The target was the DUF45 domain-containing protein from Desulfatirhabdium butyrativorans.

Target sequence: MNTFSSDQLTIVREAASMAEELVHEHHRLSGASGKMPRYDLRTLAELQPHEIADGPLAQVIRYEARPTSRMLGSATFDFYTICLQDHRILEVMKEHPQMKLFPFILYLVVHELIHIARFGKFLQYYEAGEEKRLAEEKRVHEITRTILDRLRLEGLSEILAFSDRLLLSIDQLAVTQKPS

Starting nanobody sequence (both chains numbered sequentially): QVQLVESGGGSVQAGGSLRLSCAASGNTRRIFIMGWFRQAPGKEREGVAALVTWNDKTYYADSVKGRFTVSLDNAKNTVYLQMNSLKPEDTALYYCAAEVPKRTSSPYYLDFTEYWGQGTQVTVSA

All structures and binding effects were predicted from modelled interfaces rather than measured.

The first candidate, N55S, was predicted to bind the target about as well as the starting nanobody. In CDR2, asparagine and serine alike only grazed target K35, so shortening this polar side chain apparently sacrificed little. The starting design remained the parent sequence.

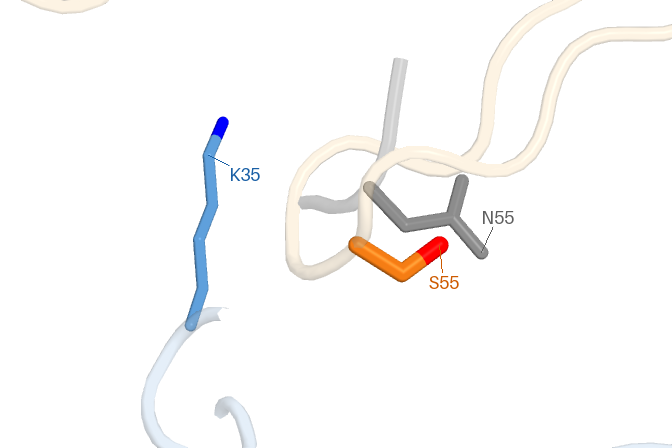
N55S near target K35, with the old side chain in gray, the new one in orange and target residues in blue. Here and below, any dashes link polar atoms that lie close in one sampled model; only those that persist from model to model count as bonds in the text.

According to the model, F32D probably raised affinity. The CDR1 phenylalanine had rested against target R38, F77 and F79, whereas aspartate formed a salt bridge with R38. Pairing with that positive charge may have been worth more than the aromatic packing, especially as binder F112 now reached target F77. Binder D111 also gained a salt bridge to target R66, while binder R29 lost one to target E20. F32D was carried forward.

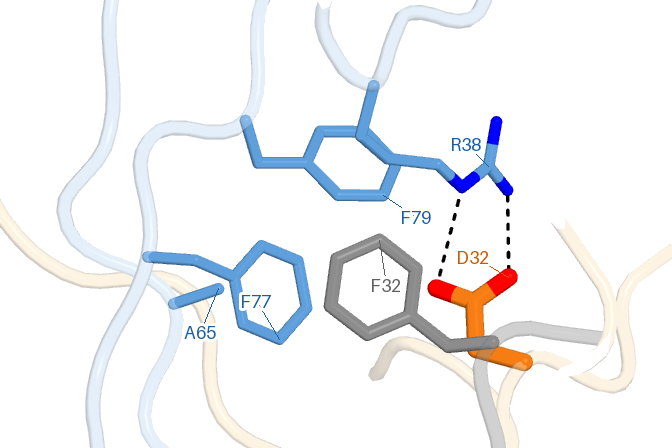
F32D with target R38, A65, F77 and F79.

The predicted affinity of the W54R candidate was higher than that of the parent sequence. The CDR2 tryptophan had lain against target R38 and F77. Arginine instead formed a salt bridge with target E20, packed against target Y39 and hydrogen-bonded to its backbone. Its long, flexible side chain and positive tip seemed well suited to reaching these polar partners. Although binder R103 lost its salt bridge to target E51, W54R joined the parent sequence.

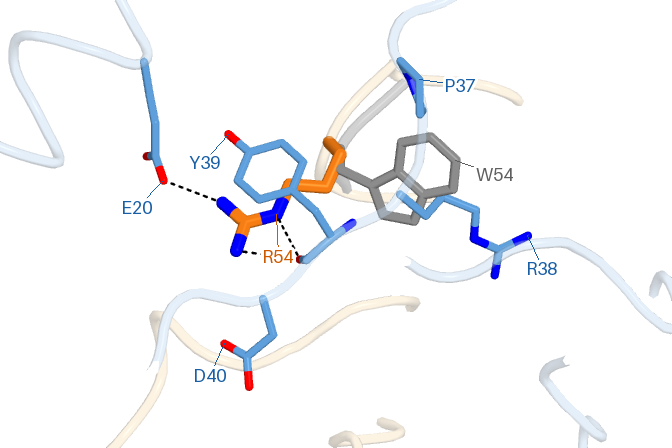
W54R with target E20, R38, Y39 and D40.

With R29Y/L110F in place, the nanobody fell far short of the parent sequence in predicted binding. In CDR1, R29 had formed a salt bridge with target E46, albeit near the like charge of target R13; tyrosine found no lasting partner. In CDR3, L110 had packed against target Y63 and F79, with backbone hydrogen bonds to target E64 and R66. Phenylalanine lay instead against target A65, R66, P67 and F77, and its backbone bonds moved to R66 and T68. The pose shifted, and binder R54 lost target E20. The larger ring may have pushed the loop out of register, but neither mutation was tested alone, and both were discarded.

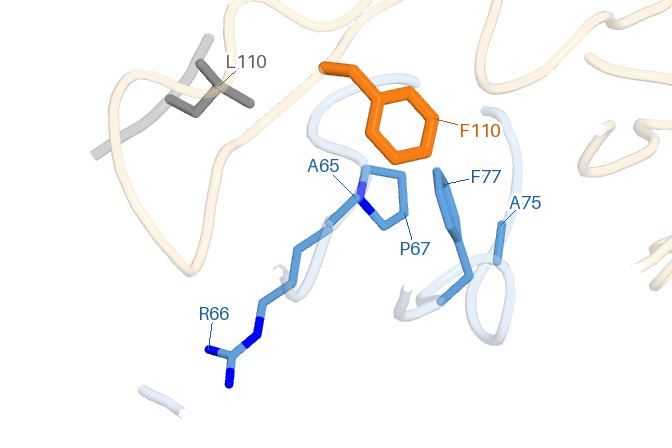
L110F with target A65, R66, P67 and F77.

On balance, R30H/R103Y was a predicted gain for binding. In CDR1, histidine replaced arginine's salt bridges to target D40 and E46 with hydrogen bonds to the same residues. In CDR3, R103 had contacted target E46, whereas tyrosine hydrogen-bonded to target D40, T81 and Q48 and packed against target R42, Y63 and T81. Both arginines had sat close to the positive charge of target R42, so the pair plausibly relieved repulsion while preserving polar contacts. Binder R54 also gained a salt bridge to target D40. The credit could not be divided, and both mutations entered the parent sequence.

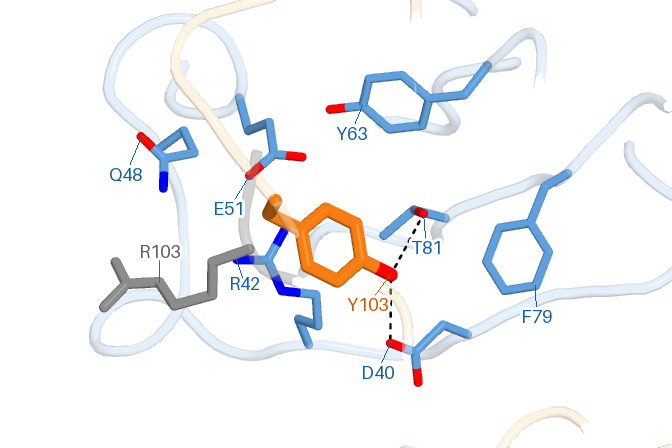
R103Y with target D40, R42, Q48, Y63 and T81.

The R54F candidate was predicted to bind the target less well. Phenylalanine settled against target R38 and F77, as the original tryptophan had, giving up the salt bridges to target E20 and D40 and the contacts with target Y39. Binder H30 also lost its hydrogen bond to target D40. With two aromatic residues now inferior to arginine here, charge pairing appeared more valuable than ring packing, and R54 was retained.

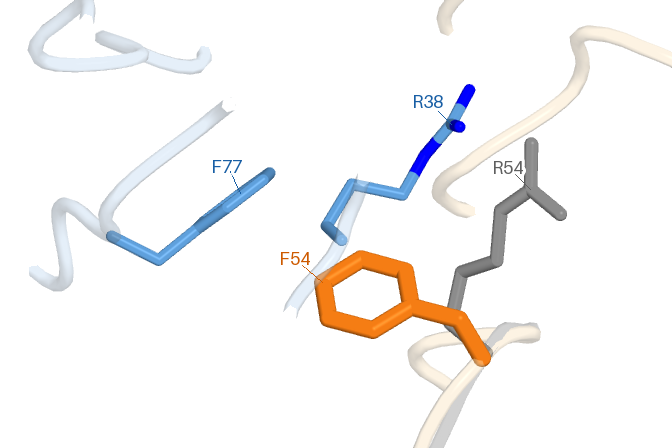
R54F with target R38 and F77.

In the model, E99S probably left affinity about unchanged. The CDR3 glutamate had packed against target S69 and hydrogen-bonded to its side chain and backbone, while the shorter serine merely brushed target M71. Those bonds apparently contributed little overall, perhaps because a carboxylate pays heavily for shedding water. The parent sequence kept E99.

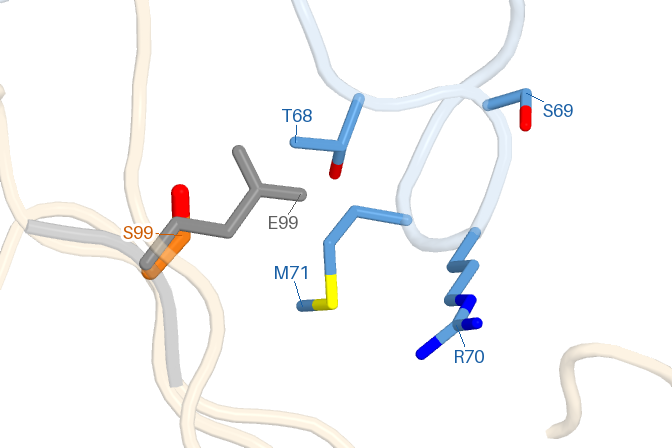
E99S with target T68, S69, R70 and M71.

For Y103P/Y109H, predicted affinity was far below that of the parent sequence. The model could not place this candidate reliably, so its contacts were unknown. Of the two CDR3 tyrosines, Y103 had engaged target D40, R42, Q48, Y63 and T81, and Y109 had rested against target E64 and P179. Proline lacks both the phenol group and a backbone hydrogen donor, and it restricts loop shape, but this candidate alone could not assign the loss. Neither mutation was kept.

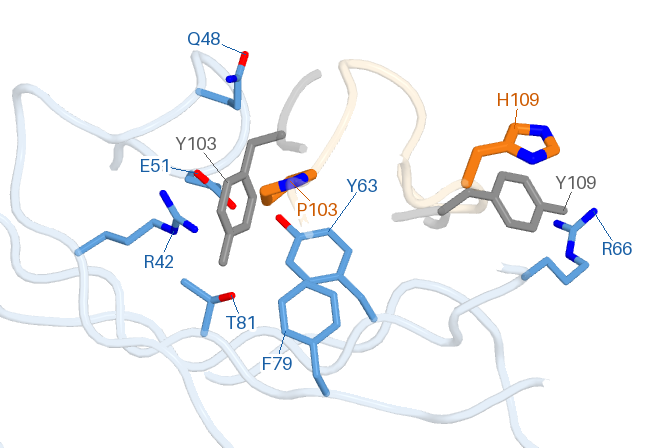
Y103P/Y109H with target R42, Q48, Y63, R66 and T81.

Carrying D32F/R54F, the nanobody was expected to underperform the parent sequence by a wide margin. Binder F32 packed against target A65, F77 and F79, and binder F54 against target R38, but the salt bridges from these positions to target R38, E20 and D40 were gone. The drop exceeded that of R54F alone, suggesting again that aspartate mattered at position 32. Both charged residues stayed.

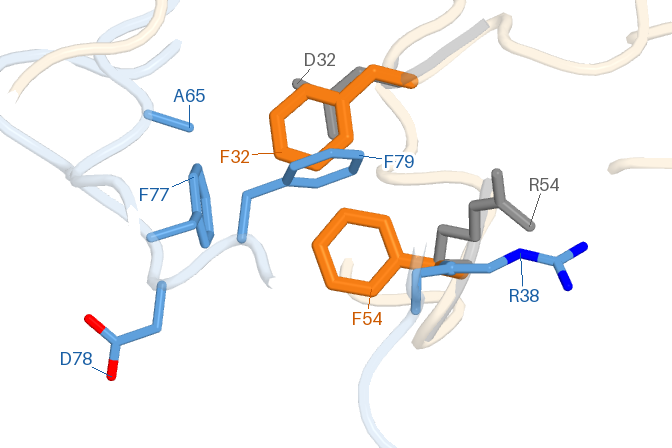
D32F/R54F with target R38, A65, F77 and F79.

P101A/E114S amounted to a large loss in predicted binding. In CDR3, P101 had packed against target F79, and E114 had contacted target T68 and S69, including a hydrogen bond to the S69 backbone. Neither smaller replacement held a stable contact. The pose moved, and binder H30 lost its bonds to target D40 and E46. Proline's rigidity, glutamate's reach or both may have held the loop in position. The pair was rejected.

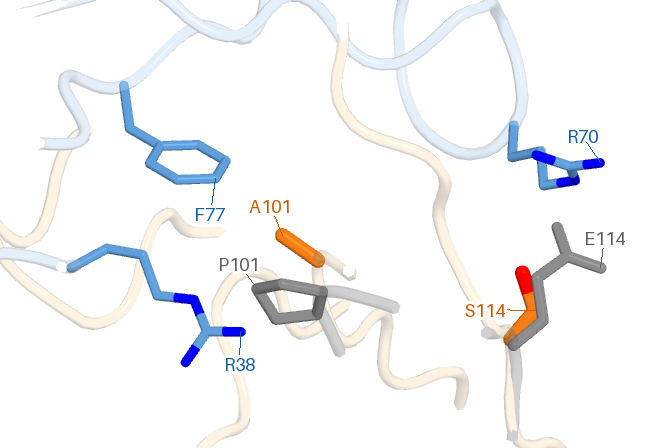
P101A/E114S with target R38, R70 and F77.

The R54P/Y103L candidate was predicted to bind far more weakly. No dependable pose emerged. Proline could not reproduce the salt bridges from binder R54 to target E20 and D40, and leucine lacked the hydroxyl with which binder Y103 could bond to target D40 and T81. Stripping polar groups from two loops that converged on target D40 was a plausible cause, though the share of each mutation was unknown. The parent sequence stood.

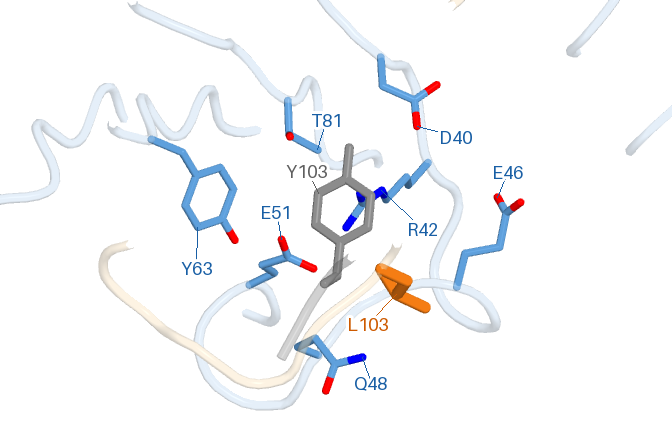
Y103L with target D40, R42, Q48, Y63 and T81.

By the model's estimate, S105A probably made little difference to affinity. This CDR3 position only skimmed target Q48 and H50 with either residue, so the serine hydroxyl seemed dispensable. The mutation was not adopted.

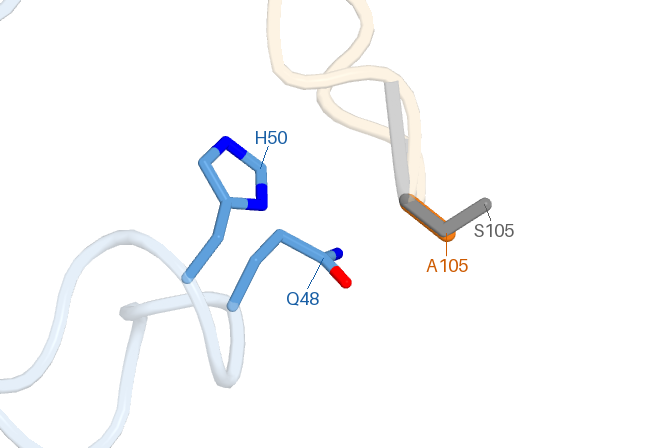
S105A with target Q48 and H50.

The computed affinity of the Y109H candidate was about the same as that of the parent sequence. Tyrosine's packing against target E64 and P179 gave way to a histidine hydrogen bond to E64 and packing against target R66, apparently an even exchange. This tolerance pointed to Y103P as the likelier cause of the large loss with Y103P/Y109H. The parent sequence retained Y109.

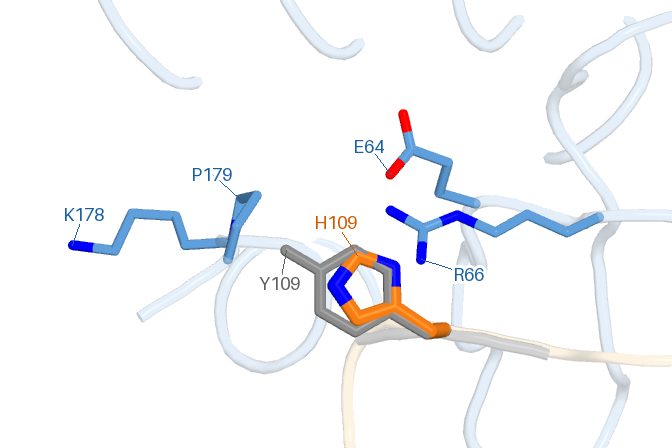
Y109H with target E64, R66, K178 and P179.

With F112L in CDR3, the nanobody trailed the parent sequence badly in predicted binding. Phenylalanine had packed against target A65, F77 and F79. Leucine kept A65 and F77, lost F79, and added packing against target R66 and P67 and backbone hydrogen bonds to target R66 and T68. These contacts did not readily explain so large a drop, although a flat ring may fit the two target phenylalanines better than a branched side chain. F112 was kept.

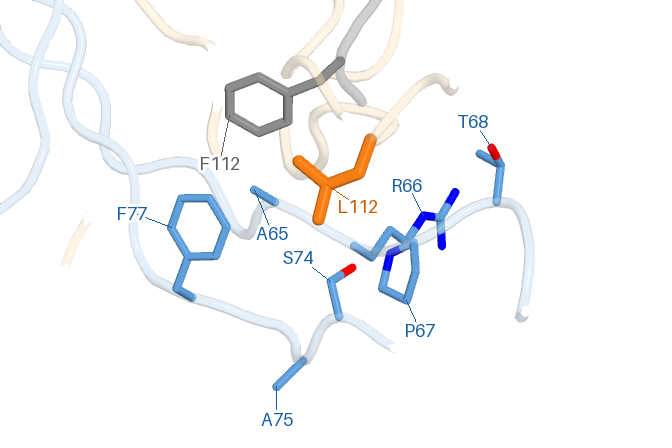
F112L with target A65, R66, P67, T68 and F77.

H30S/E114D proved a severe setback for predicted binding. The candidate could not be positioned with confidence. Binder H30 had hydrogen-bonded to target D40 and E46, and binder E114 to the backbone of target S69. Both replacements were shorter and may have failed to reach these partners, even though aspartate preserved the charge. Both candidates that shortened E114 fared poorly, but each carried a second mutation, leaving its role unproven. Neither change was carried forward.

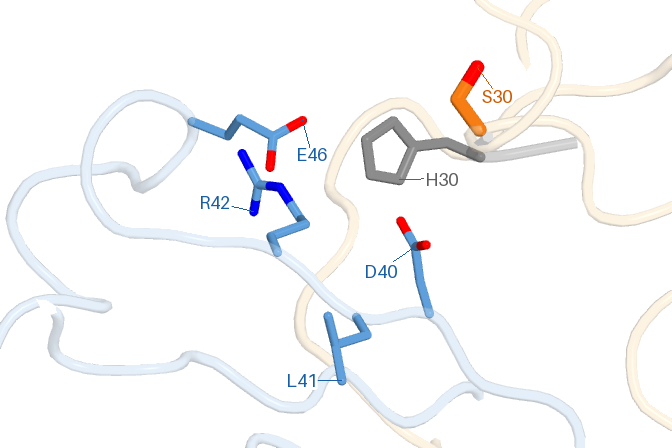
H30S with target D40, L41, R42 and E46.

The Y59N candidate was expected to bind about as well as the parent sequence. In CDR2, asparagine preserved tyrosine's packing against target L72 and added a hydrogen bond to the backbone of target M71, while binder E114 lost contact with target S69. The ring seemed unnecessary, but the mutation offered no clear advantage and was left out.

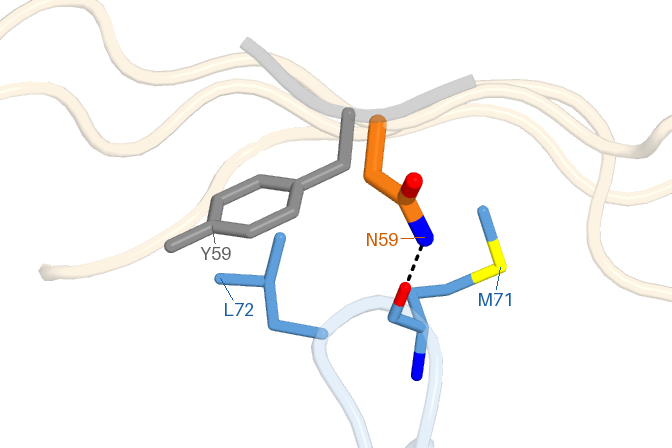
Y59N with target M71 and L72.

The best design overall therefore carried R30H/F32D/W54R/R103Y. It had a confidently modelled interface and was predicted to bind far better than the starting nanobody.

Final sequence: QVQLVESGGGSVQAGGSLRLSCAASGNTRHIDIMGWFRQAPGKEREGVAALVTRNDKTYYADSVKGRFTVSLDNAKNTVYLQMNSLKPEDTALYYCAAEVPKYTSSPYYLDFTEYWGQGTQVTVSA

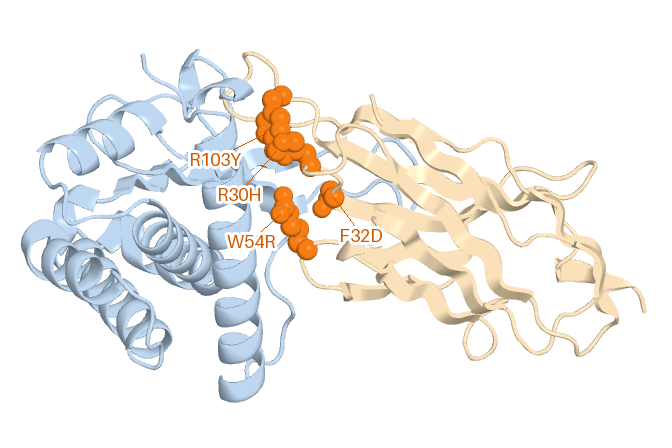
The whole final complex, with the target in pale blue, the binder in pale orange and the side chains that differ from the start as orange spheres.

The predictions favored a binder that matched the target's charges: aspartate at binder position 32 for target R38, and arginine at 54 for target E20 and D40. Near target R42, they favored hydrogen bonding without a full positive charge, supplied together by binder H30 and Y103. The target's hydrophobic patch of Y63, A65, F77 and F79 was covered by binder P101, L110 and F112, with the backbone of binder Y108 and L110 bonding to target E64 and R66. The case for phenylalanine at 112 was direct, whereas that for binder R29, P101, L110 and E114 rested on paired mutations.

Binder positions 55, 59, 99, 105 and 109 each tolerated the substitution tried, without predicted benefit. The predictions argued against aromatic residues at 32 and 54, leucine at 112 and probably proline at 103, and they counselled caution in shortening or removing the polar side chains that reached target D40 and E46.